User: The target is a redox protein from Desulfovibrionaceae, a regulator of disulfide bond formation.

Target sequence: MMQCRGLSTPLQVAFGNGQFTGVCDATPDKGGAGQGFRPHELLEAALGSCLVMVMTKFAASHGIPLAGVAVTVTLDRSDPETAAYACAITLEGDLTDDDRRRILRAARSCPVRRTLGCKAVVTDALA

Starting binder: MSELERLKIISQPLEARLVYLDRRVDRDAGDGSKAGEVAELRAEIRDLEGEIEAVMLAIFDMEL

The two are predicted to dock like this:
Amino acid sequence: MMQCRGLSTPLQVAFGNGQFTGVCDATPDKGGAGQGFRPHELLEAALGSCLVMVMTKFAASHGIPLAGVAVTVTLDRSDPETAAYACAITLEGDLTDDDRRRILRAARSCPVRRTLGCKAVVTDALA
Amino acid sequence: MSELERLKIISQPLEARLVYLDRRVDRDAGDGSKAGEVAELRAEIRDLEGEIEAVMLAIFDMEL
Repeated sequence: MMQCRGLSTPLQVAFGNGQFTGVCDATPDKGGAGQGFRPHELLEAALGSCLVMVMTKFAASHGIPLAGVAVTVTLDRSDPETAAYACAITLEGDLTDDDRRRILRAARSCPVRRTLGCKAVVTDALA
Repeated sequence: MSELERLKIISQPLEARLVYLDRRVDRDAGDGSKAGEVAELRAEIRDLEGEIEAVMLAIFDMEL
């Protein structure tokens, strides 16, 4: 469960789960102070983090010598009917072509990736 | 046996088959006389990718 609370600075929002916290803000051209993530960047971070975790876990479970992995996620919303996530993946290590293919296949089974492909249902209620 | 261990046992032969098929395609894709066989191998790869995706998703849901 994530709690999101407006701060005294307009458009700054603290988000947290009771253990960890972060901050969102708008960019200056949108009336913010630029002192936090944009909300859509949290979607990019959620996907990228899950992809890194899946590839890391898979490689460890299969004895693949993955020395490092990085993912850059860009969300393109220029088409209002499509949320397009472009993922650029870098794999470091003494990896065969087979190793790289196996890791990339495992990334297709990322739980956040599946969630983002689902129809979103949002309900509103006053507490 | 845990459900996680059971899922890993199910995934192992699917993963092994995919590695084998990948190597077959790599070997034969440049040989035009084997184009039909390569197309069948690629079709089997796509089918297996569908099967393993569901099993691996269940594994990662339990591990993450």

All structures and effects here come from computer predictions, with nothing measured in a lab.

What does p.Arg23Lys + p.Glu49Phe + p.Glu53His do to the binder?

Expert: Binder Arg23 and Glu49 form salt bridges with target Asp98 and Arg105 respectively, while Glu53 meets target Arg108 and Ser109. Predicted affinity decreases sharply, and no reliable binding arrangement emerges. Removing two acids beside arginines may be responsible, but the mutations cannot be separated.

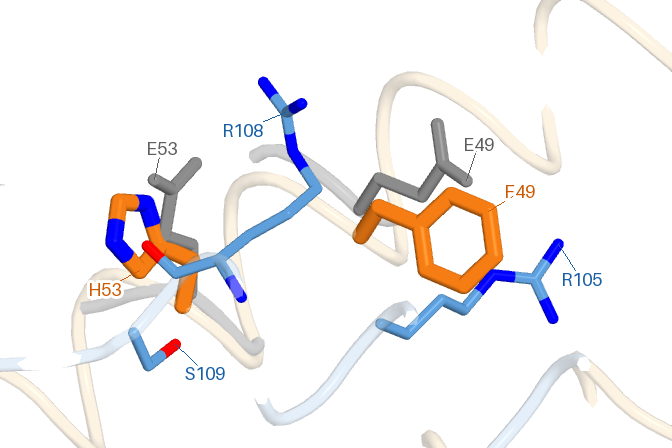
p.Glu53His + p.Glu49Phe overlaid on the earlier pose, with old side chains gray, new ones orange, and target Arg105, Arg108 and Ser109 blue. In every panel, a dashed line is a polar contact in that particular model; the description keeps to bonds found in a majority of the models.

User: What about p.Gln12His?

Expert: Gln12 has no lasting target contact, and predicted affinity is essentially unchanged. Histidine finds no partner either, although binder Glu15 gains a salt bridge to target Arg102. The starting design stays.

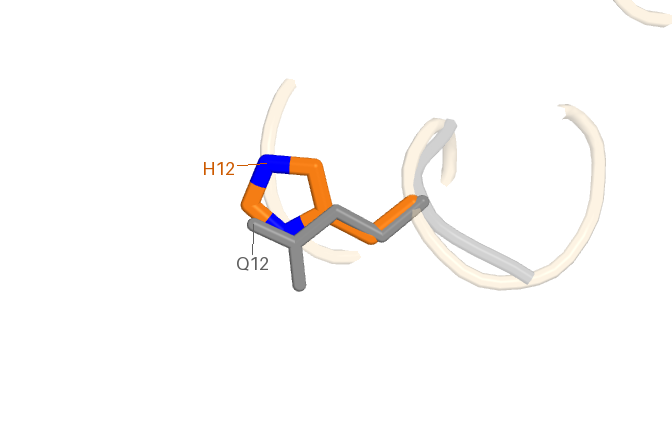
p.Gln12His, with no target residue near enough to show.

User: And p.Leu18Tyr + p.Phe60Trp + p.Glu63Ser?

Expert: Leu18 rests on target Arg105, Glu63 on target Lys57, and Phe60 among target Val54, Phe58, Ala106, Ser109 and Pro111. Predicted affinity decreases greatly, leaving the binder's placement uncertain. Larger rings may crowd these sites.

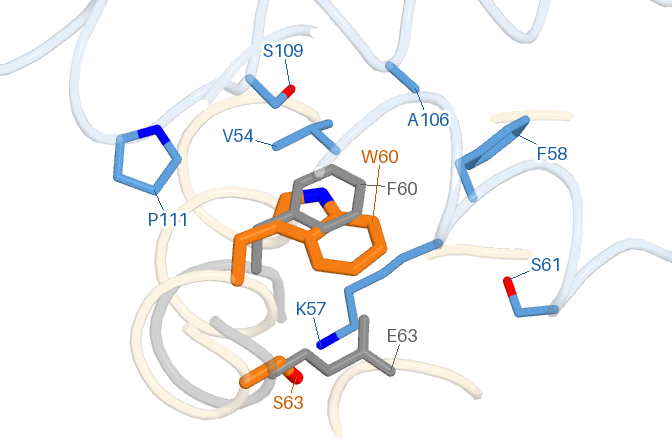
p.Phe60Trp + p.Glu63Ser with target Val54, Lys57, Phe58 and Pro111.

User: How does p.Glu53Gln fare?

Expert: Glu53 lies against target Arg108 and makes a backbone hydrogen bond with Ser109. Predicted affinity holds level. Glutamine keeps that bond and adds one to the Arg108 backbone, suggesting that the charge is dispensable here. The mutation is not kept.

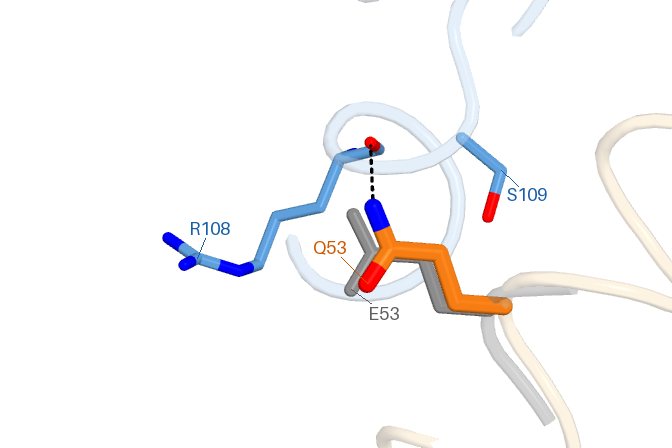
p.Glu53Gln with target Arg108 and Ser109.

User: What happens with p.Glu49Tyr + p.Leu64Lys?

Expert: Glu49 pairs with target Arg105, and the terminal Leu64 covers target Met53 and Val54. There is a large decrease in predicted affinity, with no dependable pose. Losing a salt bridge and putting charge on a hydrophobic patch could both contribute.

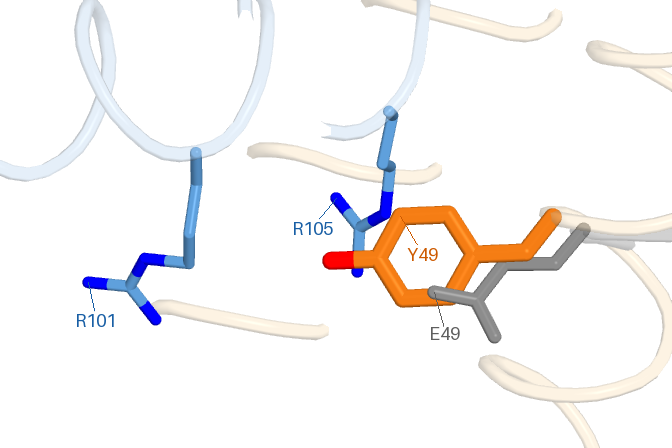
p.Glu49Tyr overlaid on the earlier pose, beside target Arg101 and Arg105.

User: And p.Val19Tyr + p.Ile52Phe?

Expert: Val19, in the first helix, touches target Arg102; Ile52, in the second, only grazes target Ser109. Predicted affinity increases, making this the best design so far. Tyr19 hydrogen-bonds to target Asp98, and Phe52 lies against target Arg105. Binder Glu15 trades its hydrogen bond to target His62 for a salt bridge to Arg102, and binder Glu53 gains one to target Arg108. Either ring might help by covering more surface.

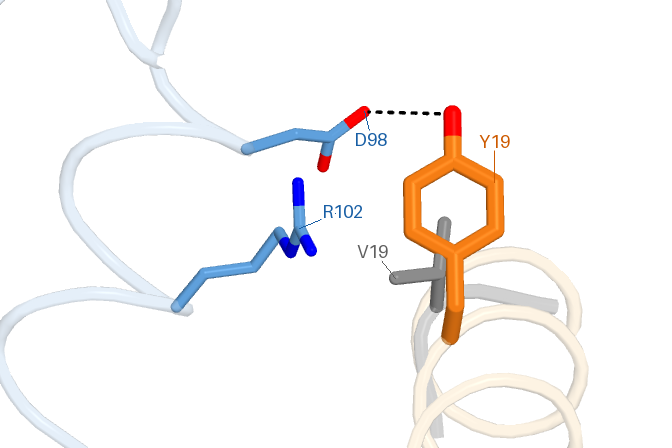
p.Val19Tyr with target Asp98 and Arg102.

User: From there, what does p.Glu15Ala + p.Asp22Ala + p.Glu63Gln do?

Expert: Glu15 pairs with target Arg102, Asp22 with target Arg101 and Arg105, and Glu63 touches target Lys57. Predicted affinity decreases steeply, and the binder cannot be placed reliably. Stripping three acids from a basic interface probably costs too much attraction.

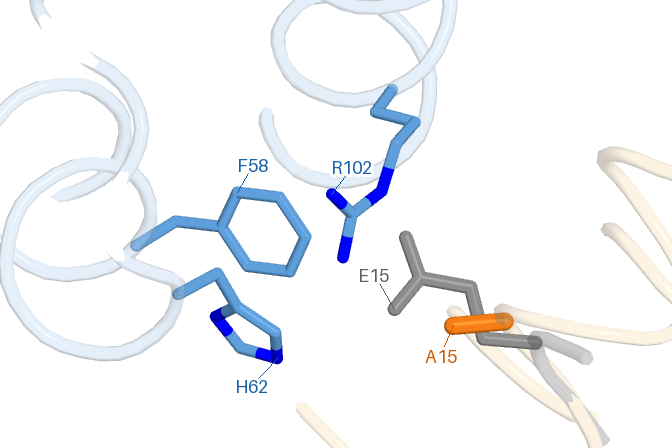
p.Glu15Ala overlaid on the earlier pose, near target Phe58, His62 and Arg102.

User: What about p.Glu15Asp + p.Tyr19Val + p.Asp61Thr?

Expert: The old residues contact target Arg102, Asp98 and Pro111, respectively. Predicted affinity increases, and this variant becomes the best design so far. Asp15 keeps the salt bridge, Val19 meets target Asp98 and Arg102, and Thr61 only brushes Pro111. Binder Phe52 now also reaches target Phe58, which may explain the gain. Tyr19 appears unnecessary, though no single mutation can take the credit.

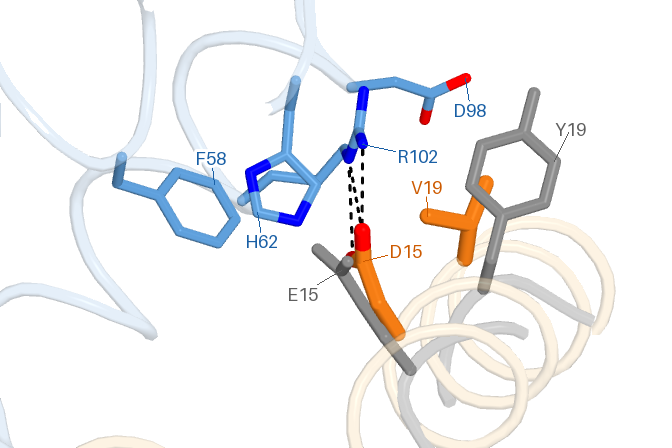
p.Glu15Asp + p.Tyr19Val with target Phe58, His62, Asp98 and Arg102.

User: And p.Asp22Glu + p.Gly32Glu + p.Phe52Ile?

Expert: Asp22 contacts target Arg101 and Arg105, loop residue Gly32 has no steady partner, and Phe52 touches target Phe58, Arg105 and Ala106. Predicted affinity decreases. Glu22 keeps its partners, but Ile52 reaches only Arg105, and binder Glu49 loses that arginine. Reduced packing and the lost salt bridge are plausible causes.

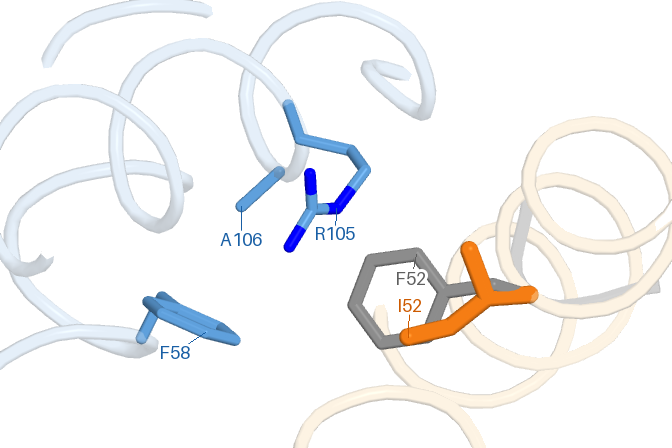
p.Phe52Ile with target Phe58, Arg105 and Ala106.

User: How does p.Ile45Glu + p.Glu53Asp + p.Met56Leu compare?

Expert: Ile45 skims target Arg105, Glu53 engages target Arg108 and Ser109, and Met56 rests on target Phe58. The result is a decrease in predicted affinity. Glu45 adds a salt bridge to Arg105 and Asp53 retains its contacts. Leu56 gains target Ala106 while binder Phe60 loses it, so the branched leucine may disturb that ring's fit.

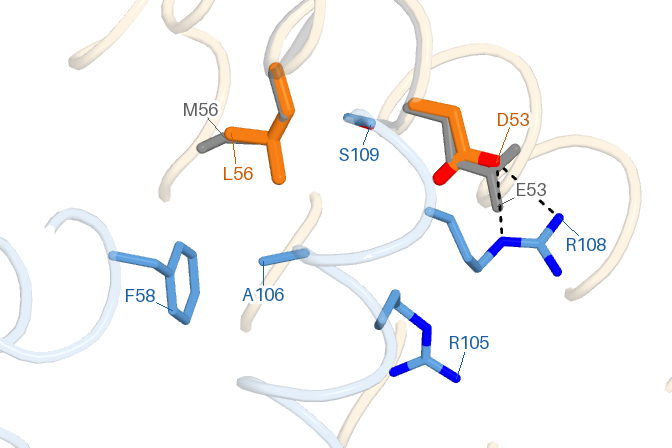
p.Glu53Asp + p.Met56Leu with target Phe58, Ala106, Arg108 and Ser109.

User: What does p.Phe52Tyr do?

Expert: Phe52 spans target Phe58, Arg105 and Ala106. Predicted affinity stays about the same. Tyrosine keeps only Arg105, so a ring against that arginine may be what matters. Phenylalanine is retained.

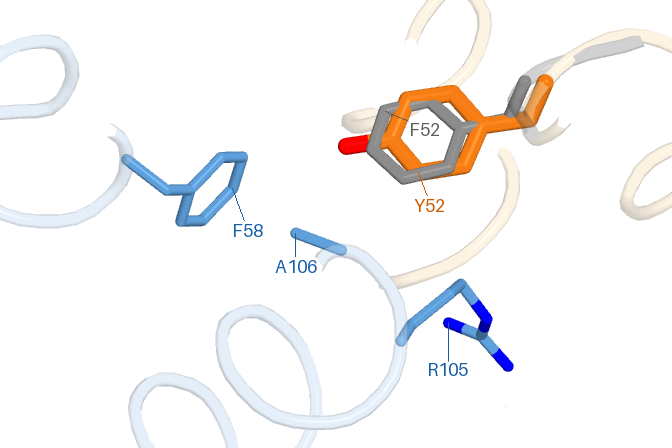
p.Phe52Tyr with target Phe58, Arg105 and Ala106.

User: And p.Asp15Glu + p.Asp26Glu + p.Phe52Ile?

Expert: Asp15 and Asp26 pair with target Arg102 and Arg101, respectively, and Phe52 has the same three partners. Predicted affinity decreases markedly. Glu15 turns to target His62, Glu26 sits near target Asp97 and Asp98, and Ile52 hardly reaches target Ser109. Lost salt bridges, charge repulsion and poorer packing probably add up.

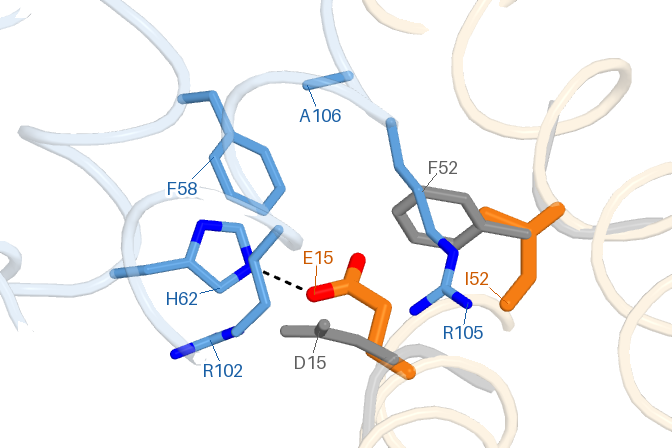
p.Asp15Glu + p.Phe52Ile with target Phe58, His62, Arg102 and Arg105.

User: What does p.Gln12His do in the present background?

Expert: Gln12 still lacks a steady partner. Predicted affinity increases, giving a new best design so far. His12 settles against target His62, binder Ser11 hydrogen-bonds to that histidine, and binder Asp15 gains packing against target His62 and Arg102. Since the same mutation was neutral earlier, its benefit seems to depend on the intervening changes, perhaps nearby Asp15.

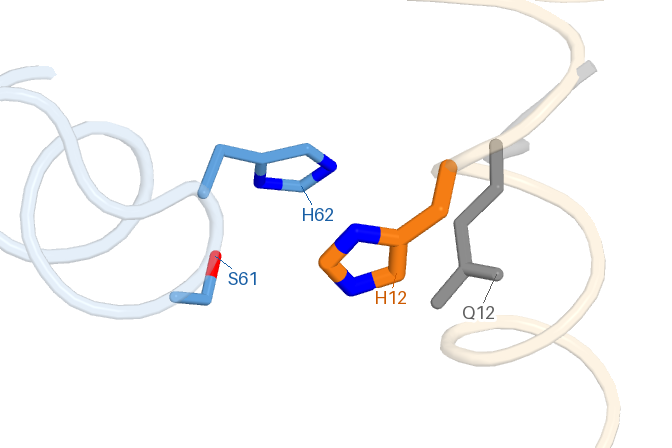
p.Gln12His with target Ser61 and His62.

User: And p.Leu57Phe?

Expert: Leu57 lies across target Ser109, Pro111 and Arg114. Predicted affinity is little changed. The ring meets the same residues, so extra bulk apparently adds nothing, and leucine stays.

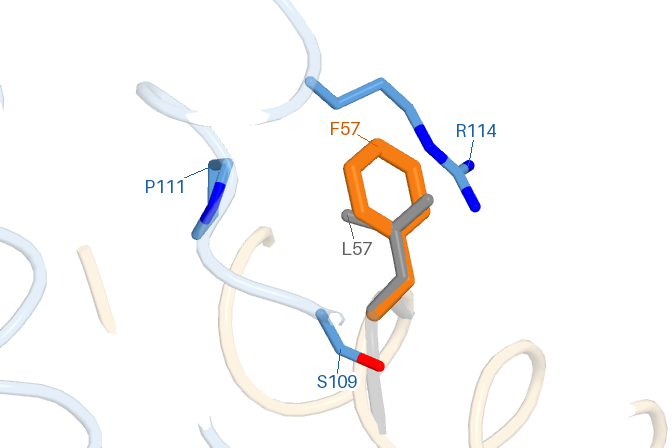
p.Leu57Phe with target Ser109, Pro111 and Arg114.

User: What about p.Leu18Thr + p.Phe60Ile + p.Leu64Pro?

Expert: Leu18 touches target Arg105, Phe60 occupies the patch around target Phe58 and Pro111, and Leu64 meets target Met53 and Lys57. A large decrease in predicted affinity follows, without a trustworthy pose. The likely cost is hydrophobic packing at several sites.

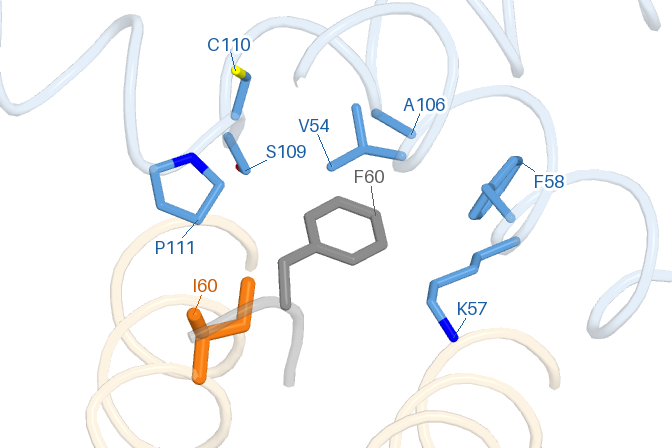
p.Phe60Ile overlaid on the earlier pose, among target Val54, Phe58, Ala106, Ser109 and Pro111.

User: How does p.Asp15Val fare?

Expert: Asp15 touches target His62 and forms a salt bridge with Arg102. Predicted affinity decreases. Valine contacts target Phe58 and Arg102 but cannot pair charges, and binder Asp22 loses target Arg101. Nonpolar contact seems a poor substitute for the acid.

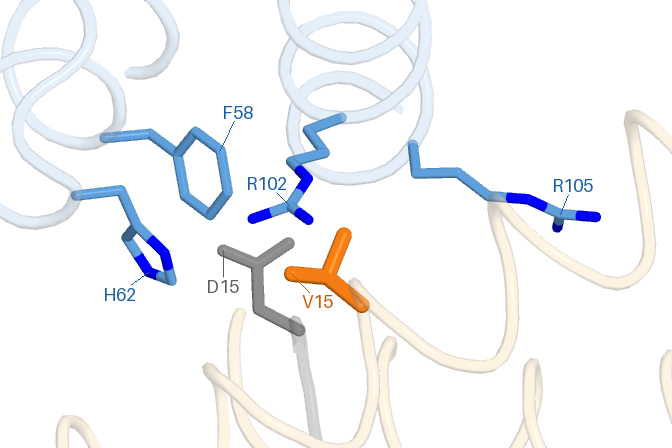
p.Asp15Val with target Phe58, His62, Arg102 and Arg105.

User: And p.Asp22Glu + p.Ala58Pro?

Expert: Asp22 bridges target Arg101 and Arg105, while binder Ala58 makes no lasting target contact. Predicted affinity decreases. Glu22 keeps both bridges, but binder Glu49 loses its bridge to Arg105, and Glu53 its hydrogen bond to target Ser109. Proline may distort the second helix, although Glu22 could also contribute.

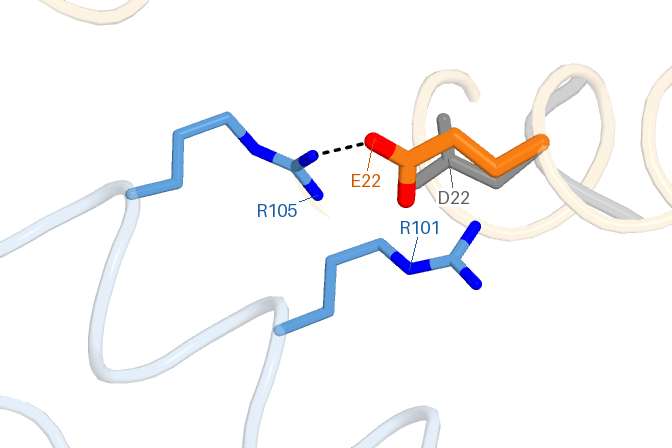
p.Asp22Glu with target Arg101 and Arg105.

User: What happens with p.Ser11Asn?

Expert: Ser11 hydrogen-bonds to target His62. With asparagine, predicted affinity decreases. It merely grazes target Phe58 and His62, and binder Asp15 also loses His62. The short hydroxyl probably suits the spacing better.

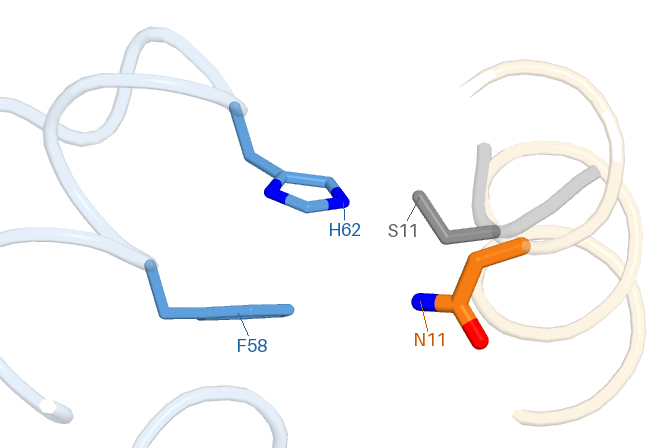
p.Ser11Asn with target Phe58 and His62.

User: And p.Met56Phe?

Expert: Met56 leans on target Phe58. Predicted affinity decreases. The ring reaches target Phe58 and His62, but binder Ser11 loses its hydrogen bond, and binder Asp15 and Val19 lose some packing. A rigid ring may displace the first helix where flexible methionine fits.

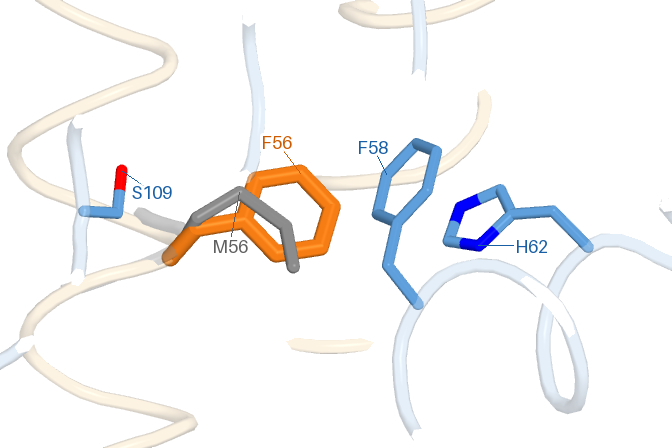
p.Met56Phe with target Phe58, His62 and Ser109.

User: Which design comes out best overall?

Expert: It carries p.Gln12His + p.Glu15Asp + p.Ile52Phe + p.Asp61Thr, with a confidently modelled interface and predicted affinity far above the start.

Final binder: MSELERLKIISHPLDARLVYLDRRVDRDAGDGSKAGEVAELRAEIRDLEGEFEAVMLAIFTMEL

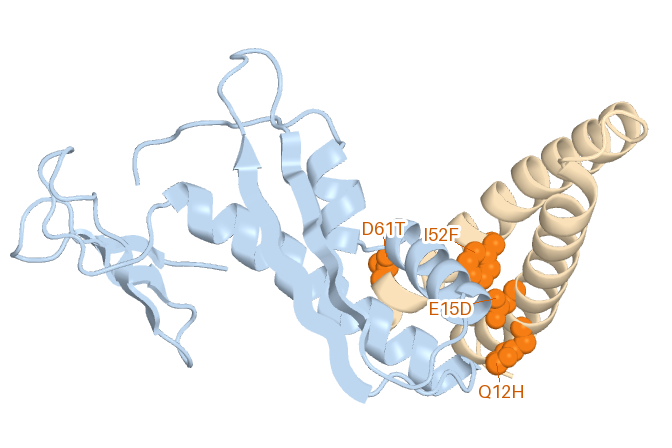
The final complex, with the target pale blue, the binder pale orange and side chains that differ from the start as orange spheres.

User: What does this target want from a binder?

Expert: The predictions favor acids facing its arginines: binder Asp15 at target Arg102, Asp22 and Asp26 at target Arg101, and Asp22 and Glu49 at target Arg105. Binder Arg23 complements target Asp98, and position 53 accepts glutamate or, in the starting background, glutamine.

For packing, they favor an aromatic ring at binder position 52, Phe60 on the patch around target Phe58 and Pro111, flexible Met56, and hydrophobic residues at 18, 57 and 64. Binder Ser11 and His12, alongside Asp15, engage target His62.

They disfavor valine at binder position 15, asparagine at 11 and phenylalanine at 56. On the less direct evidence of combined mutations, also avoid removing several acids, lengthening the aspartates, replacing Phe60 or Leu64, and putting proline in the second helix.